User: What is the target, and where does the binder sit on it? These are the starting sequences.

Target: MIKSVFDLEVFNLAYSFAMEIFQATRNFPKEERYSLTDQIVRASRSVAANIAEGRGKRIYENEFKKHLIYGMGSLEESKVWLLFAKDCGYLEIQTYQTLSAKSDLLGSKIYKLYENWKTF

Starting nanobody: QVQLAETGGGLVQPGGARTLSCAASESILMFNKMGWYRQAPGKPRELVAEISSSGSTKYGDSLKGRFTISRDNAANTVNLQMNNLAPEDTALYYCNAEIYTPPGPRSYWGQGTQVTVSS

Here is the predicted structure of the unmutated complex.
Amino acid sequence: MIKSVFDLEVFNLAYSFAMEIFQATRNFPKEERYSLTDQIVRASRSVAANIAEGRGKRIYENEFKKHLIYGMGSLEESKVWLLFAKDCGYLEIQTYQTLSAKSDLLGSKIYKLYENWKTF
Amino acid sequence: QVQLAETGGGLVQPGGARTLSCAASESILMFNKMGWYRQAPGKPRELVAEISSSGSTKYGDSLKGRFTISRDNAANTVNLQMNNLAPEDTALYYCNAEIYTPPGPRSYWGQGTQVTVSS
């Protein structure tokens, strides 16, 4: 039995993803503080937040799945901001490749949770 | 759950080389860092090498640059190249992986693979 969102593997992966993005943005230009930096930090944190909210509502299948869909949406948004960060030269290519691969893994795990509503 | 499996141990002559490999049952991309530790009989477990998800490496003080850790994302392994092995390198070598969670890091350990250096 999962007693806390902190026991949920997909939440911890989403949390780690958002924290890595936060650290990467520390080197972004000041001009992006209220634009790209704000957007990518908000979007990536929203992935974890939506997983937690879905878990909190998990007795109701539609609410659980709705928030996982919102989480997947925020993840796709994060991937777009990562692409801009790479193309604007704010991310080293290896850092971009690592974060992109982690986002793909996170997406597959969110989808697996979406499919397995009754398992947690 | 997450399982880690070490391979590549065995008997090696002094001055020899050996590569240890750690395979994970989950994608190694899920971990914030992975590494190798070792424990000789009667001694505490000590860090050999670790590698973060970004590729940053850290090595134990006693290794004098003889060991190299690397990640192979395609093979889903973390590898330890050990060169110029000496009897003091004889130990049980463990793979470790960590994922950061808000309460603290969550750690996973392999069963270990024995490396024995003898003439």

Reply: The target is a bacterial four-helix bundle protein, and the site lies along its helices. The nanobody's CDR1 loop reaches from target Glu9, Ser16 and Glu20 across to Ala101, Leu105 and Lys109. CDR2 meets target Glu20, while CDR3 covers target Phe6, Phe11, Asn12 and Tyr15. Numbering is sequential along each chain and follows no antibody scheme. All structures and binding effects here are computed rather than measured.

User: Do the binder edits Ser54 to Gly and Pro102 to His impair binding?

Reply: No, predicted binding is left intact, and the starting design remains the current lead. Pro102 lies against target Phe6, Phe11 and Tyr15, whereas histidine keeps only Phe6. Binder position 54 just grazes the target either way. A new backbone hydrogen bond from binder Leu29 to target Lys102 may offset the lost packing.

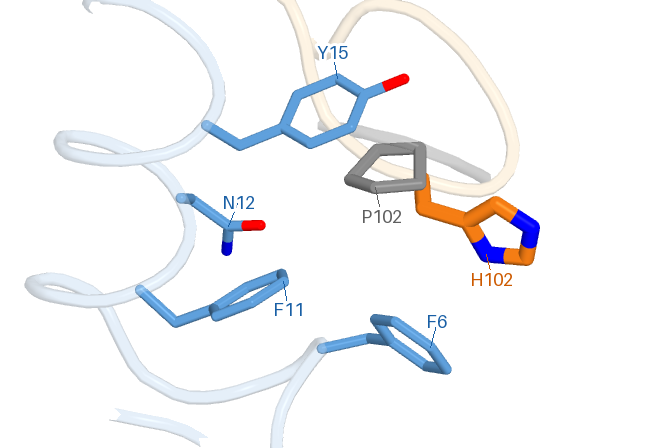
Pro102 to His beside target Phe6, Phe11 and Tyr15, with the old side chain gray, the new one orange and target residues blue. Each close-up shows one of several predicted models, with close polar atoms joined by dashes; some don't hold up in repeat predictions, and the text doesn't count them.

User: Is the variant with Ser53 to Asn and Pro103 to Ser a poorer binder?

Reply: No, it is predicted to be a better binder, and it becomes the current lead. Asn53 keeps serine's hydrogen bond to target Glu20 and also reaches Thr98, while binder Met30 gains a backbone hydrogen bond to target Lys102. Ser103 gives up proline's contact with target Phe6, and binder Arg106 loses its salt bridge to target Asp7. The gains seem to outweigh the losses, though neither edit can be credited alone.

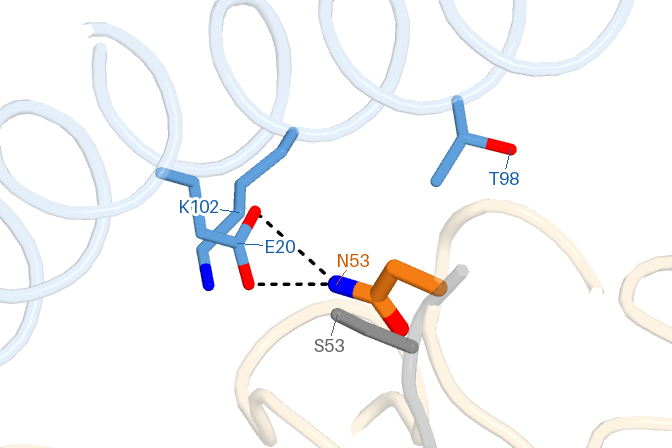
Ser53 to Asn beside target Glu20, Thr98 and Lys102.

User: Do Asn53 to His and Pro102 to Glu reduce affinity?

Reply: Yes, they sharply reduce predicted affinity. The variant cannot be placed reliably, so its contacts are unknown. Histidine may fit poorly between target Glu20 and Thr98, and glutamate would bring a charge to where proline meets the rings of target Phe6 and Tyr15.

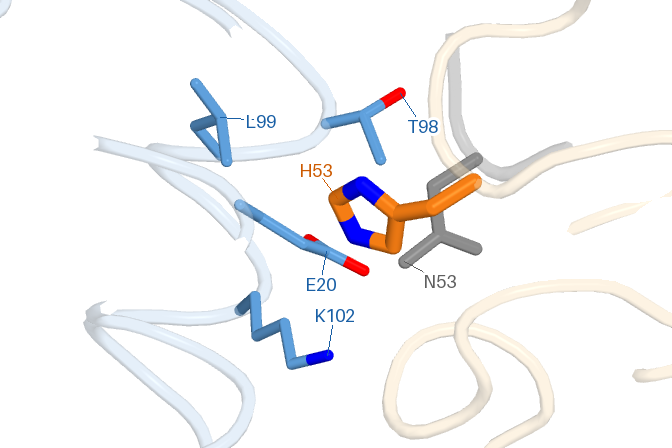
Asn53 to His, laid onto the earlier design's pose, near target Glu20, Thr98 and Lys102.

User: Should Leu29 to Glu with Ile99 to Val bind worse than the current lead?

Reply: Yes, it is expected to bind far worse. In the lead, Leu29 rests on target Ala101 and Ile99 on target Ser16. Swapping one nonpolar side chain for an acid and shortening the other could weaken both contacts, but without a trustworthy pose that is conjecture.

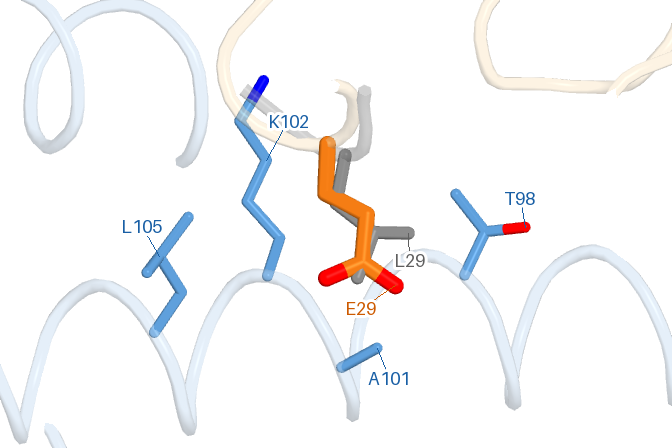
Leu29 to Glu near target Ala101, Lys102 and Leu105.

User: With Met30 to Asp and Gly55 to Leu, does the binder become less sticky?

Reply: Yes, less sticky by prediction. In the lead, Met30 makes a backbone hydrogen bond to target Lys102, and Gly55 has no lasting contact. The variant's placement is uncertain, leaving the cause open. Aspartate might disturb CDR1, or CDR2 might need glycine's flexibility.

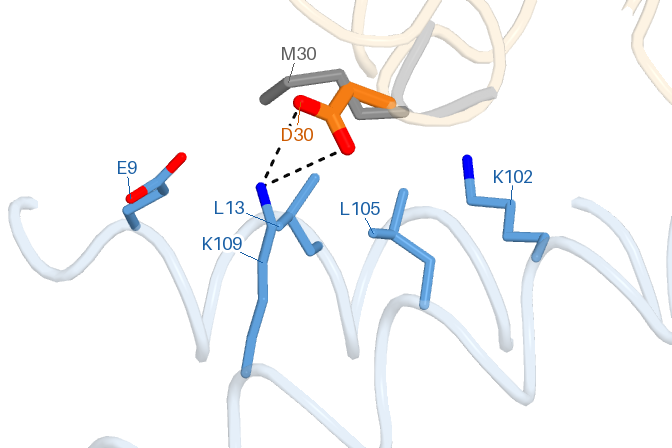
Met30 to Asp near target Glu9, Leu13 and Lys102.

User: Give a verdict on Pro102 to Gly: tighter, looser or the same?

Reply: About the same in the predictions, so the edit is not kept. Proline's packing against target Phe6 and Tyr15 gives way to a backbone hydrogen bond with target Asn12. Binder Asn32 and Ser54 gain hydrogen bonds too, and the exchange appears roughly even.

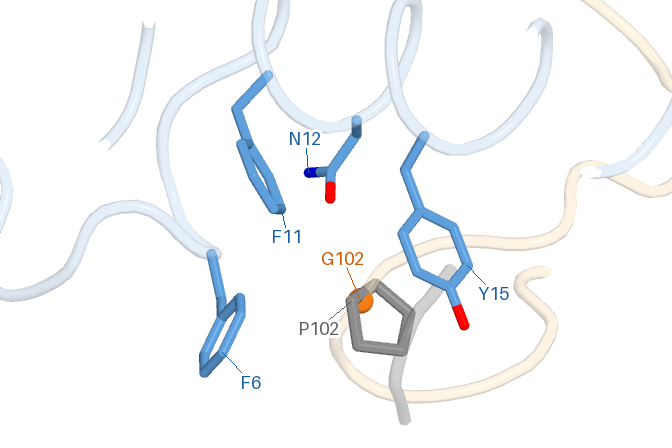
Pro102 to Gly beside target Phe6, Asn12 and Tyr15.

User: Do Ser27 to Arg and Asn53 to Asp impair binding?

Reply: No, computed binding is about level, and the lead stands. Arg27 touches target Leu105 as serine does. Asp53 forms a salt bridge with target Lys102, but sits beside the like charge of Glu20, asparagine's hydrogen-bond partner. Binder Met30 also loses its bond to target Lys102. These effects plausibly cancel.

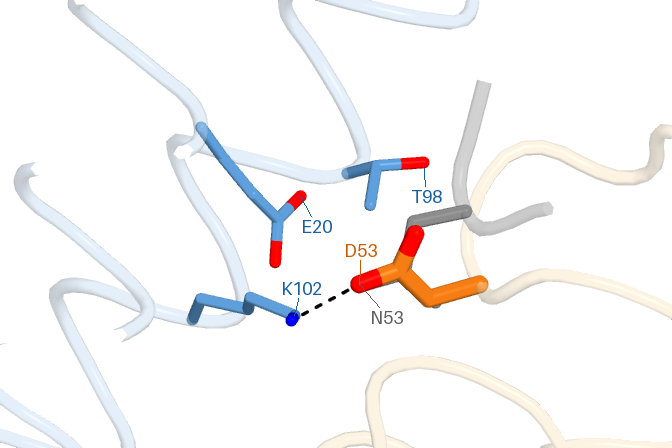
Asn53 to Asp beside target Glu20, Thr98 and Lys102.

User: Is the Ser54 to Val variant a poorer binder than the current lead?

Reply: No, it is modelled as a better binder and takes over as the current lead. Serine only brushes target Thr95. Valine nestles against target Glu20, Ala24 and Leu99 and makes a backbone hydrogen bond to Thr95, while binder Asn32 gains a bond to the backbone of target Ser16. This round isolates one edit, and the likely explanation is that a compact hydrophobic side chain fills a partly nonpolar patch that serine leaves empty.

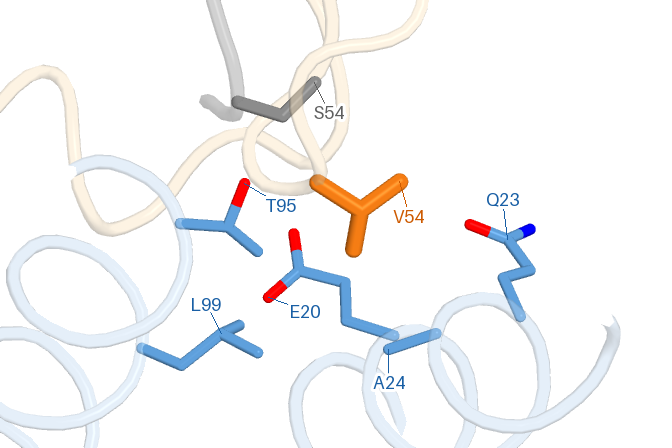
Ser54 to Val beside target Glu20, Ala24, Thr95 and Leu99.

User: Do Phe31 to Tyr and Tyr100 to His reduce affinity?

Reply: Yes, they reduce predicted affinity. Tyr100 leans on target Met19 and hydrogen-bonds to Gln23, while the smaller histidine only skims the helix. Binder position 31 goes from marginal contact to none that lasts, and binder Asn32 and Asn53 lose packing against target Glu20. Losing the larger ring at position 100 may matter, though the edits are not separated.

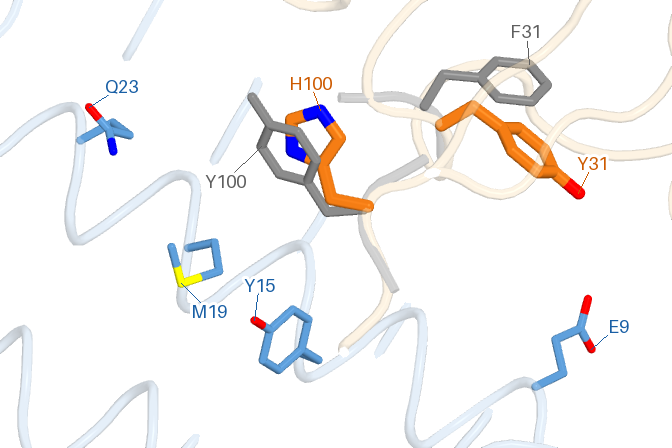
Tyr100 to His and Phe31 to Tyr, with target Glu9, Tyr15, Met19 and Gln23.

User: Should Leu29 to Phe with Tyr100 to Met bind worse?

Reply: Yes, far worse according to the prediction. Leu29 sits against target Thr98, Ala101 and Lys102, but phenylalanine finds no stable contact. Met100 loses tyrosine's hold on target Met19 and Gln23. The binder shifts, and its Asn32 loses the hydrogen bonds to target Ser16 and Glu20, suggesting that a poor fit can disrupt contacts beyond the edited positions.

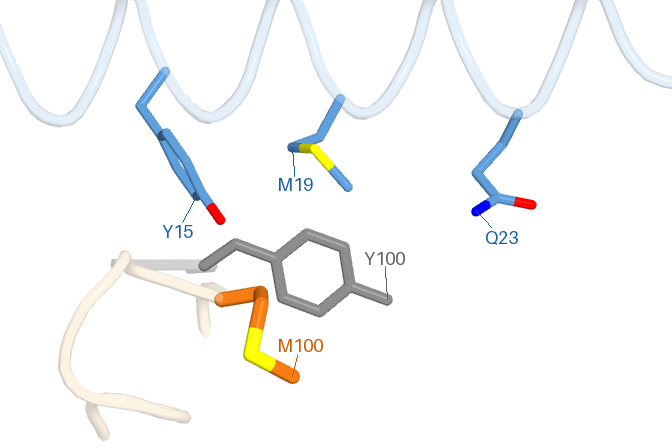
Tyr100 to Met near target Tyr15, Met19 and Gln23.

User: With Ser27 to Lys and Pro102 to Tyr, does the binder become less sticky?

Reply: Yes, it is predicted to be much less sticky. Lys27 rests on target Leu105, and Tyr102 meets target Phe6 and Tyr15 just as proline does, so the local contacts do not explain the drop. Elsewhere, binder Leu29 and Asn32 lose hydrogen bonds to target Lys102 and the Ser16 backbone respectively, although other contacts form.

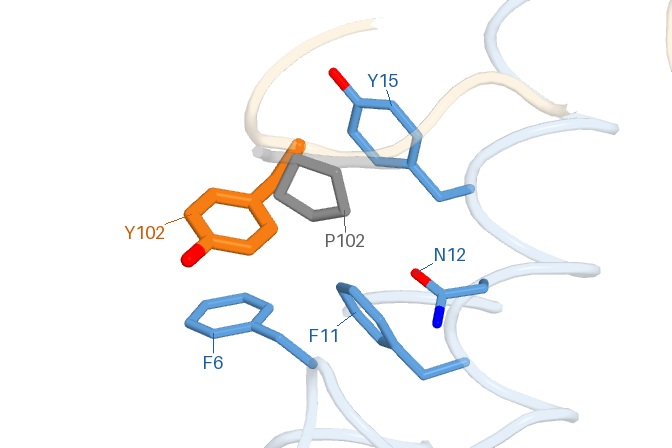
Pro102 to Tyr beside target Phe6, Phe11 and Tyr15.

User: What is the verdict on Tyr100 to Phe with Pro102 to Leu: tighter, looser or the same?

Reply: Looser, as modelled. Phe100 lies against target Tyr15 and Met19 but lacks the hydroxyl that bonds to Gln23. Leu102 touches target Phe11 instead of Phe6 and Tyr15, and binder Asn32 loses its bond to the backbone of target Ser16. Either edit could be responsible.

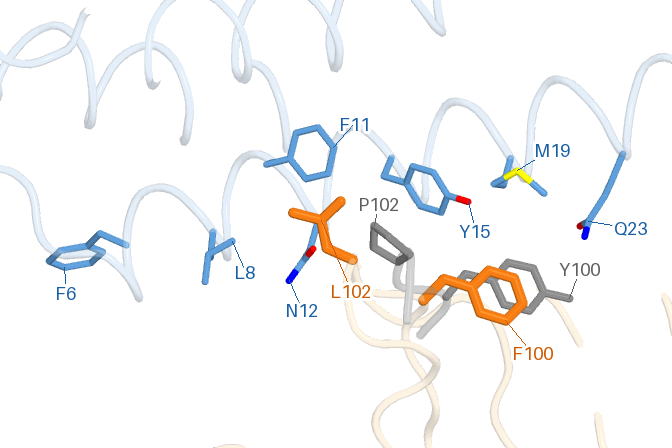
Tyr100 to Phe and Pro102 to Leu, with target Phe6, Phe11, Tyr15, Met19 and Gln23.

User: Do Ser27 to Ile and Leu29 to Val impair binding?

Reply: No, predicted binding holds about steady, and the lead is unchanged. Ile27 makes fuller contact with target Leu105. Val29 keeps target Ala101 and Lys102, though it loses Thr98 and the backbone hydrogen bond to Lys102. A smaller aliphatic residue seems tolerable here, at least alongside Ile27.

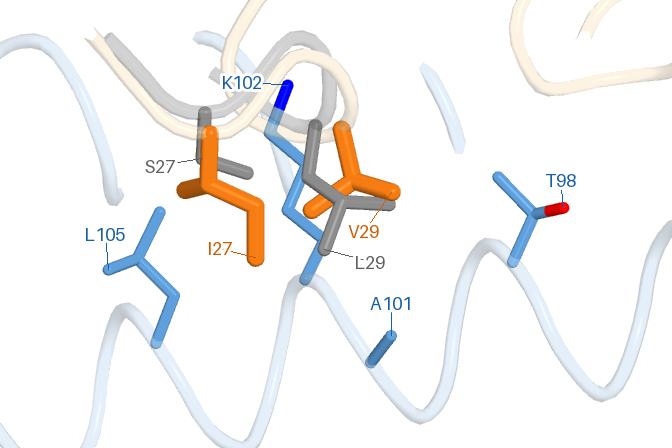
Leu29 to Val and Ser27 to Ile, with target Thr98, Ala101, Lys102 and Leu105.

User: Is the variant with Ile99 to Met and Pro102 to Gly a poorer binder?

Reply: No, it is computed to bind better, and both edits enter the current lead. Ile99 hardly reaches target Ser16, whereas the longer, flexible methionine lies along Asn12, Leu13 and Ser16. Gly102 trades packing on target Phe6 and Tyr15 for a backbone hydrogen bond to Asn12, which binder Thr101 now touches too. Glycine alone is about neutral in an earlier lead, which points to methionine or the combination as the source of the gain.

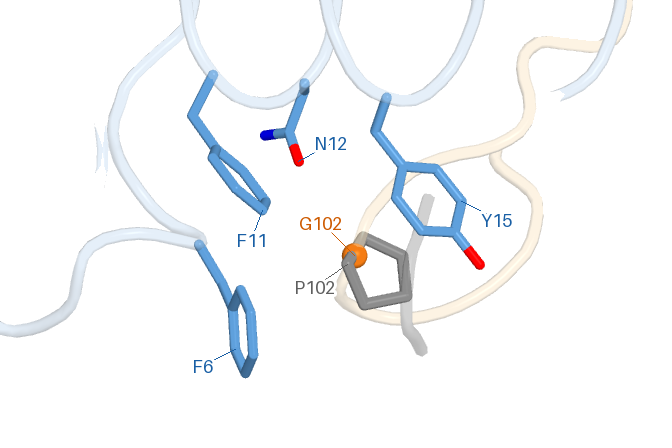
Pro102 to Gly with target Phe6, Phe11, Asn12 and Tyr15.

User: Do Tyr100 to Ser and Thr101 to Asn reduce affinity?

Reply: Yes, predicted affinity falls steeply. In this lead Tyr100 covers target Tyr15 and Met19, and serine makes only glancing contacts. Asn101 still meets target Asn12, but binder Met99 loses its contact there. Removal of the broad aromatic surface is a plausible cause.

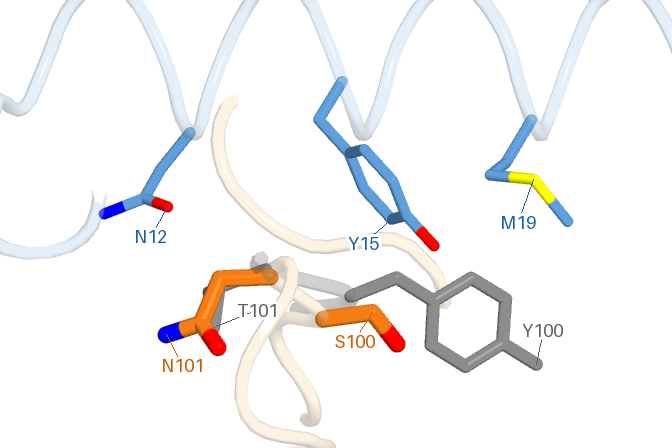
Tyr100 to Ser and Thr101 to Asn, with target Asn12, Tyr15 and Met19.

User: Should Met30 to Leu with Ser103 to Met bind worse than the current lead?

Reply: Yes, it is expected to bind worse. Leu30 touches target Leu13 and Met103 settles against target Phe6. However, binder position 30 loses its backbone hydrogen bond to target Lys102, and binder Asn32 loses bonds to target Glu20 and the Ser16 backbone. The added nonpolar contact apparently does not make up for them.

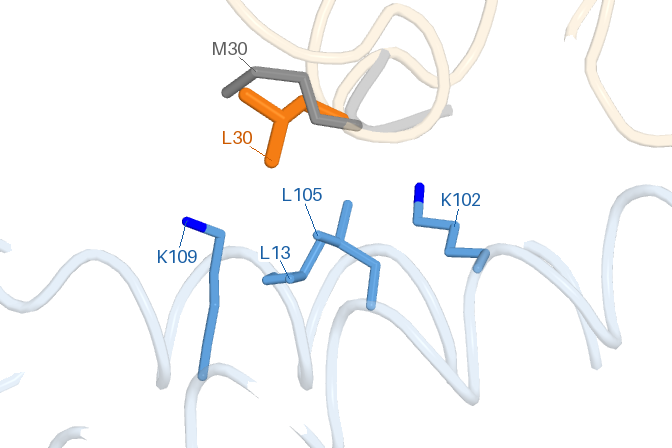
Met30 to Leu near target Leu13, Lys102 and Leu105.

User: With Met99 to Leu and Thr101 to Tyr, does the binder become less sticky?

Reply: Yes, far less sticky in the model. Leu99 only brushes target Leu13 and Ser16, while Tyr101 leaves target Asn12 and spreads over Tyr15, Ser16, Met19 and Glu20. The binder moves, and its Leu29 loses hold of target Lys102. The bulky ring may win its contacts by displacing the rest of the interface.

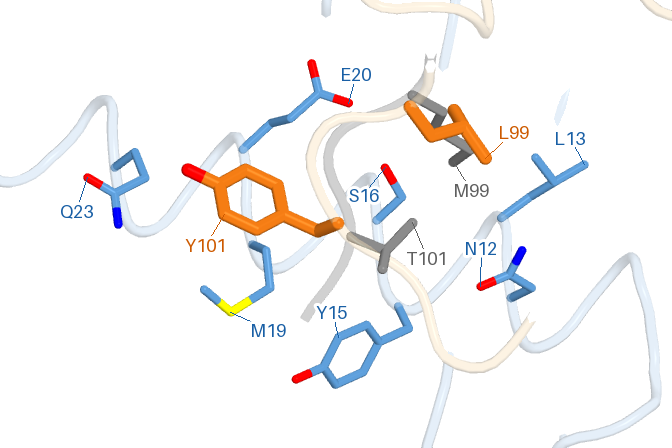
Thr101 to Tyr and Met99 to Leu, with the old binder laid onto the new pose, near target Asn12, Leu13, Tyr15, Ser16, Met19 and Glu20.

User: Give a verdict on Leu29 to Ile with Asn32 to Asp: tighter, looser or the same?

Reply: Much looser, by prediction. Ile29 keeps its packing against target Ala101 and Lys102 but loses the backbone hydrogen bond. Asp32 still bonds to target Ser16 and gains a salt bridge to Lys102, yet it puts a negative charge beside Glu20. Unlike asparagine, it has no amide to donate hydrogen bonds, which may explain part of the loss. Binder Asn53 and Val54 also lose packing against target Glu20.

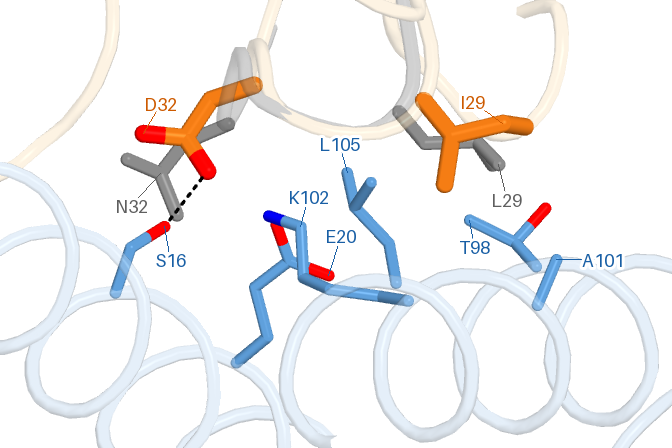
Asn32 to Asp and Leu29 to Ile, with target Ser16, Glu20, Ala101 and Lys102.

User: Does Arg106 to Phe impair binding?

Reply: Yes, predicted binding is impaired. Arginine only grazes target Phe6 and Asn12, and phenylalanine makes no lasting contact, so the effect may be indirect. Binder Tyr100 loses its contact with target Tyr15, and binder Glu26 ends up near the like charge of target Glu9.

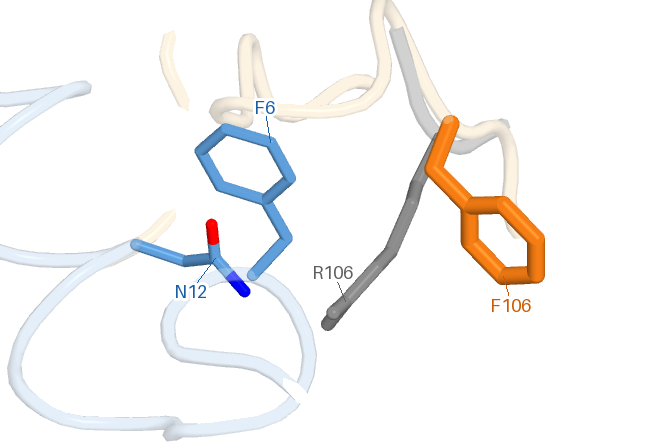
Arg106 to Phe near target Phe6 and Asn12.

User: Which design comes out best overall?

Reply: It is the one carrying Ser53 to Asn, Ser54 to Val, Ile99 to Met, Pro102 to Gly and Pro103 to Ser. It is predicted to bind far better than the start, and its interface is modelled with confidence.

Final nanobody: QVQLAETGGGLVQPGGARTLSCAASESILMFNKMGWYRQAPGKPRELVAEISNVGSTKYGDSLKGRFTISRDNAANTVNLQMNNLAPEDTALYYCNAEMYTGSGPRSYWGQGTQVTVSS

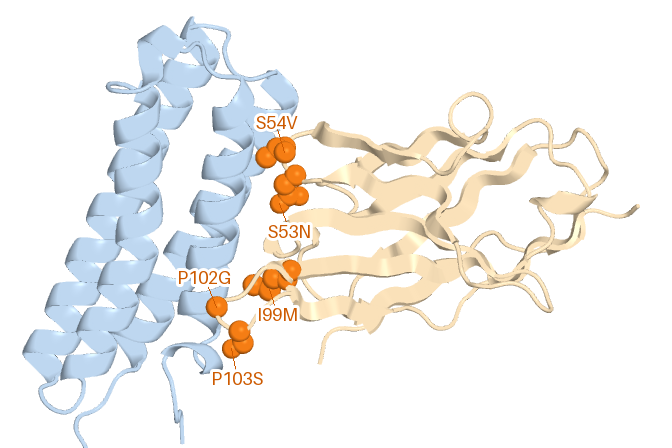
The whole final complex, with the target pale blue, the binder pale orange and side chains that differ from the start as orange spheres.

User: What does this target want from a binder?

Reply: The predictions favor neutral hydrogen-bond donors at the center: binder Asn32 facing target Ser16 and Glu20, and binder Asn53 facing target Glu20 and Thr98. Around them they favor well-sized hydrophobic side chains, with aliphatic Leu29 on target Ala101 and Lys102, compact Val54 by target Ala24 and Leu99, flexible Met99 along target Asn12, Leu13 and Ser16, and aromatic Tyr100 over target Tyr15 and Met19. Backbone hydrogen bonds complete the fit, from binder Leu29 and Met30 to target Lys102 and from binder Gly102 to target Asn12, which binder Thr101 also touches.

They favor keeping binder Arg106 over phenylalanine, despite its slight contact. The other cautions come from paired edits and are less certain. On the binder, the predictions disfavor acids at 29, 30 and 32, rings at 29, 53 and 101, replacing Tyr100, and glutamate, leucine or tyrosine at 102. Extra packing tends not to help when it costs the hydrogen bonds to target Ser16, Glu20 and Lys102.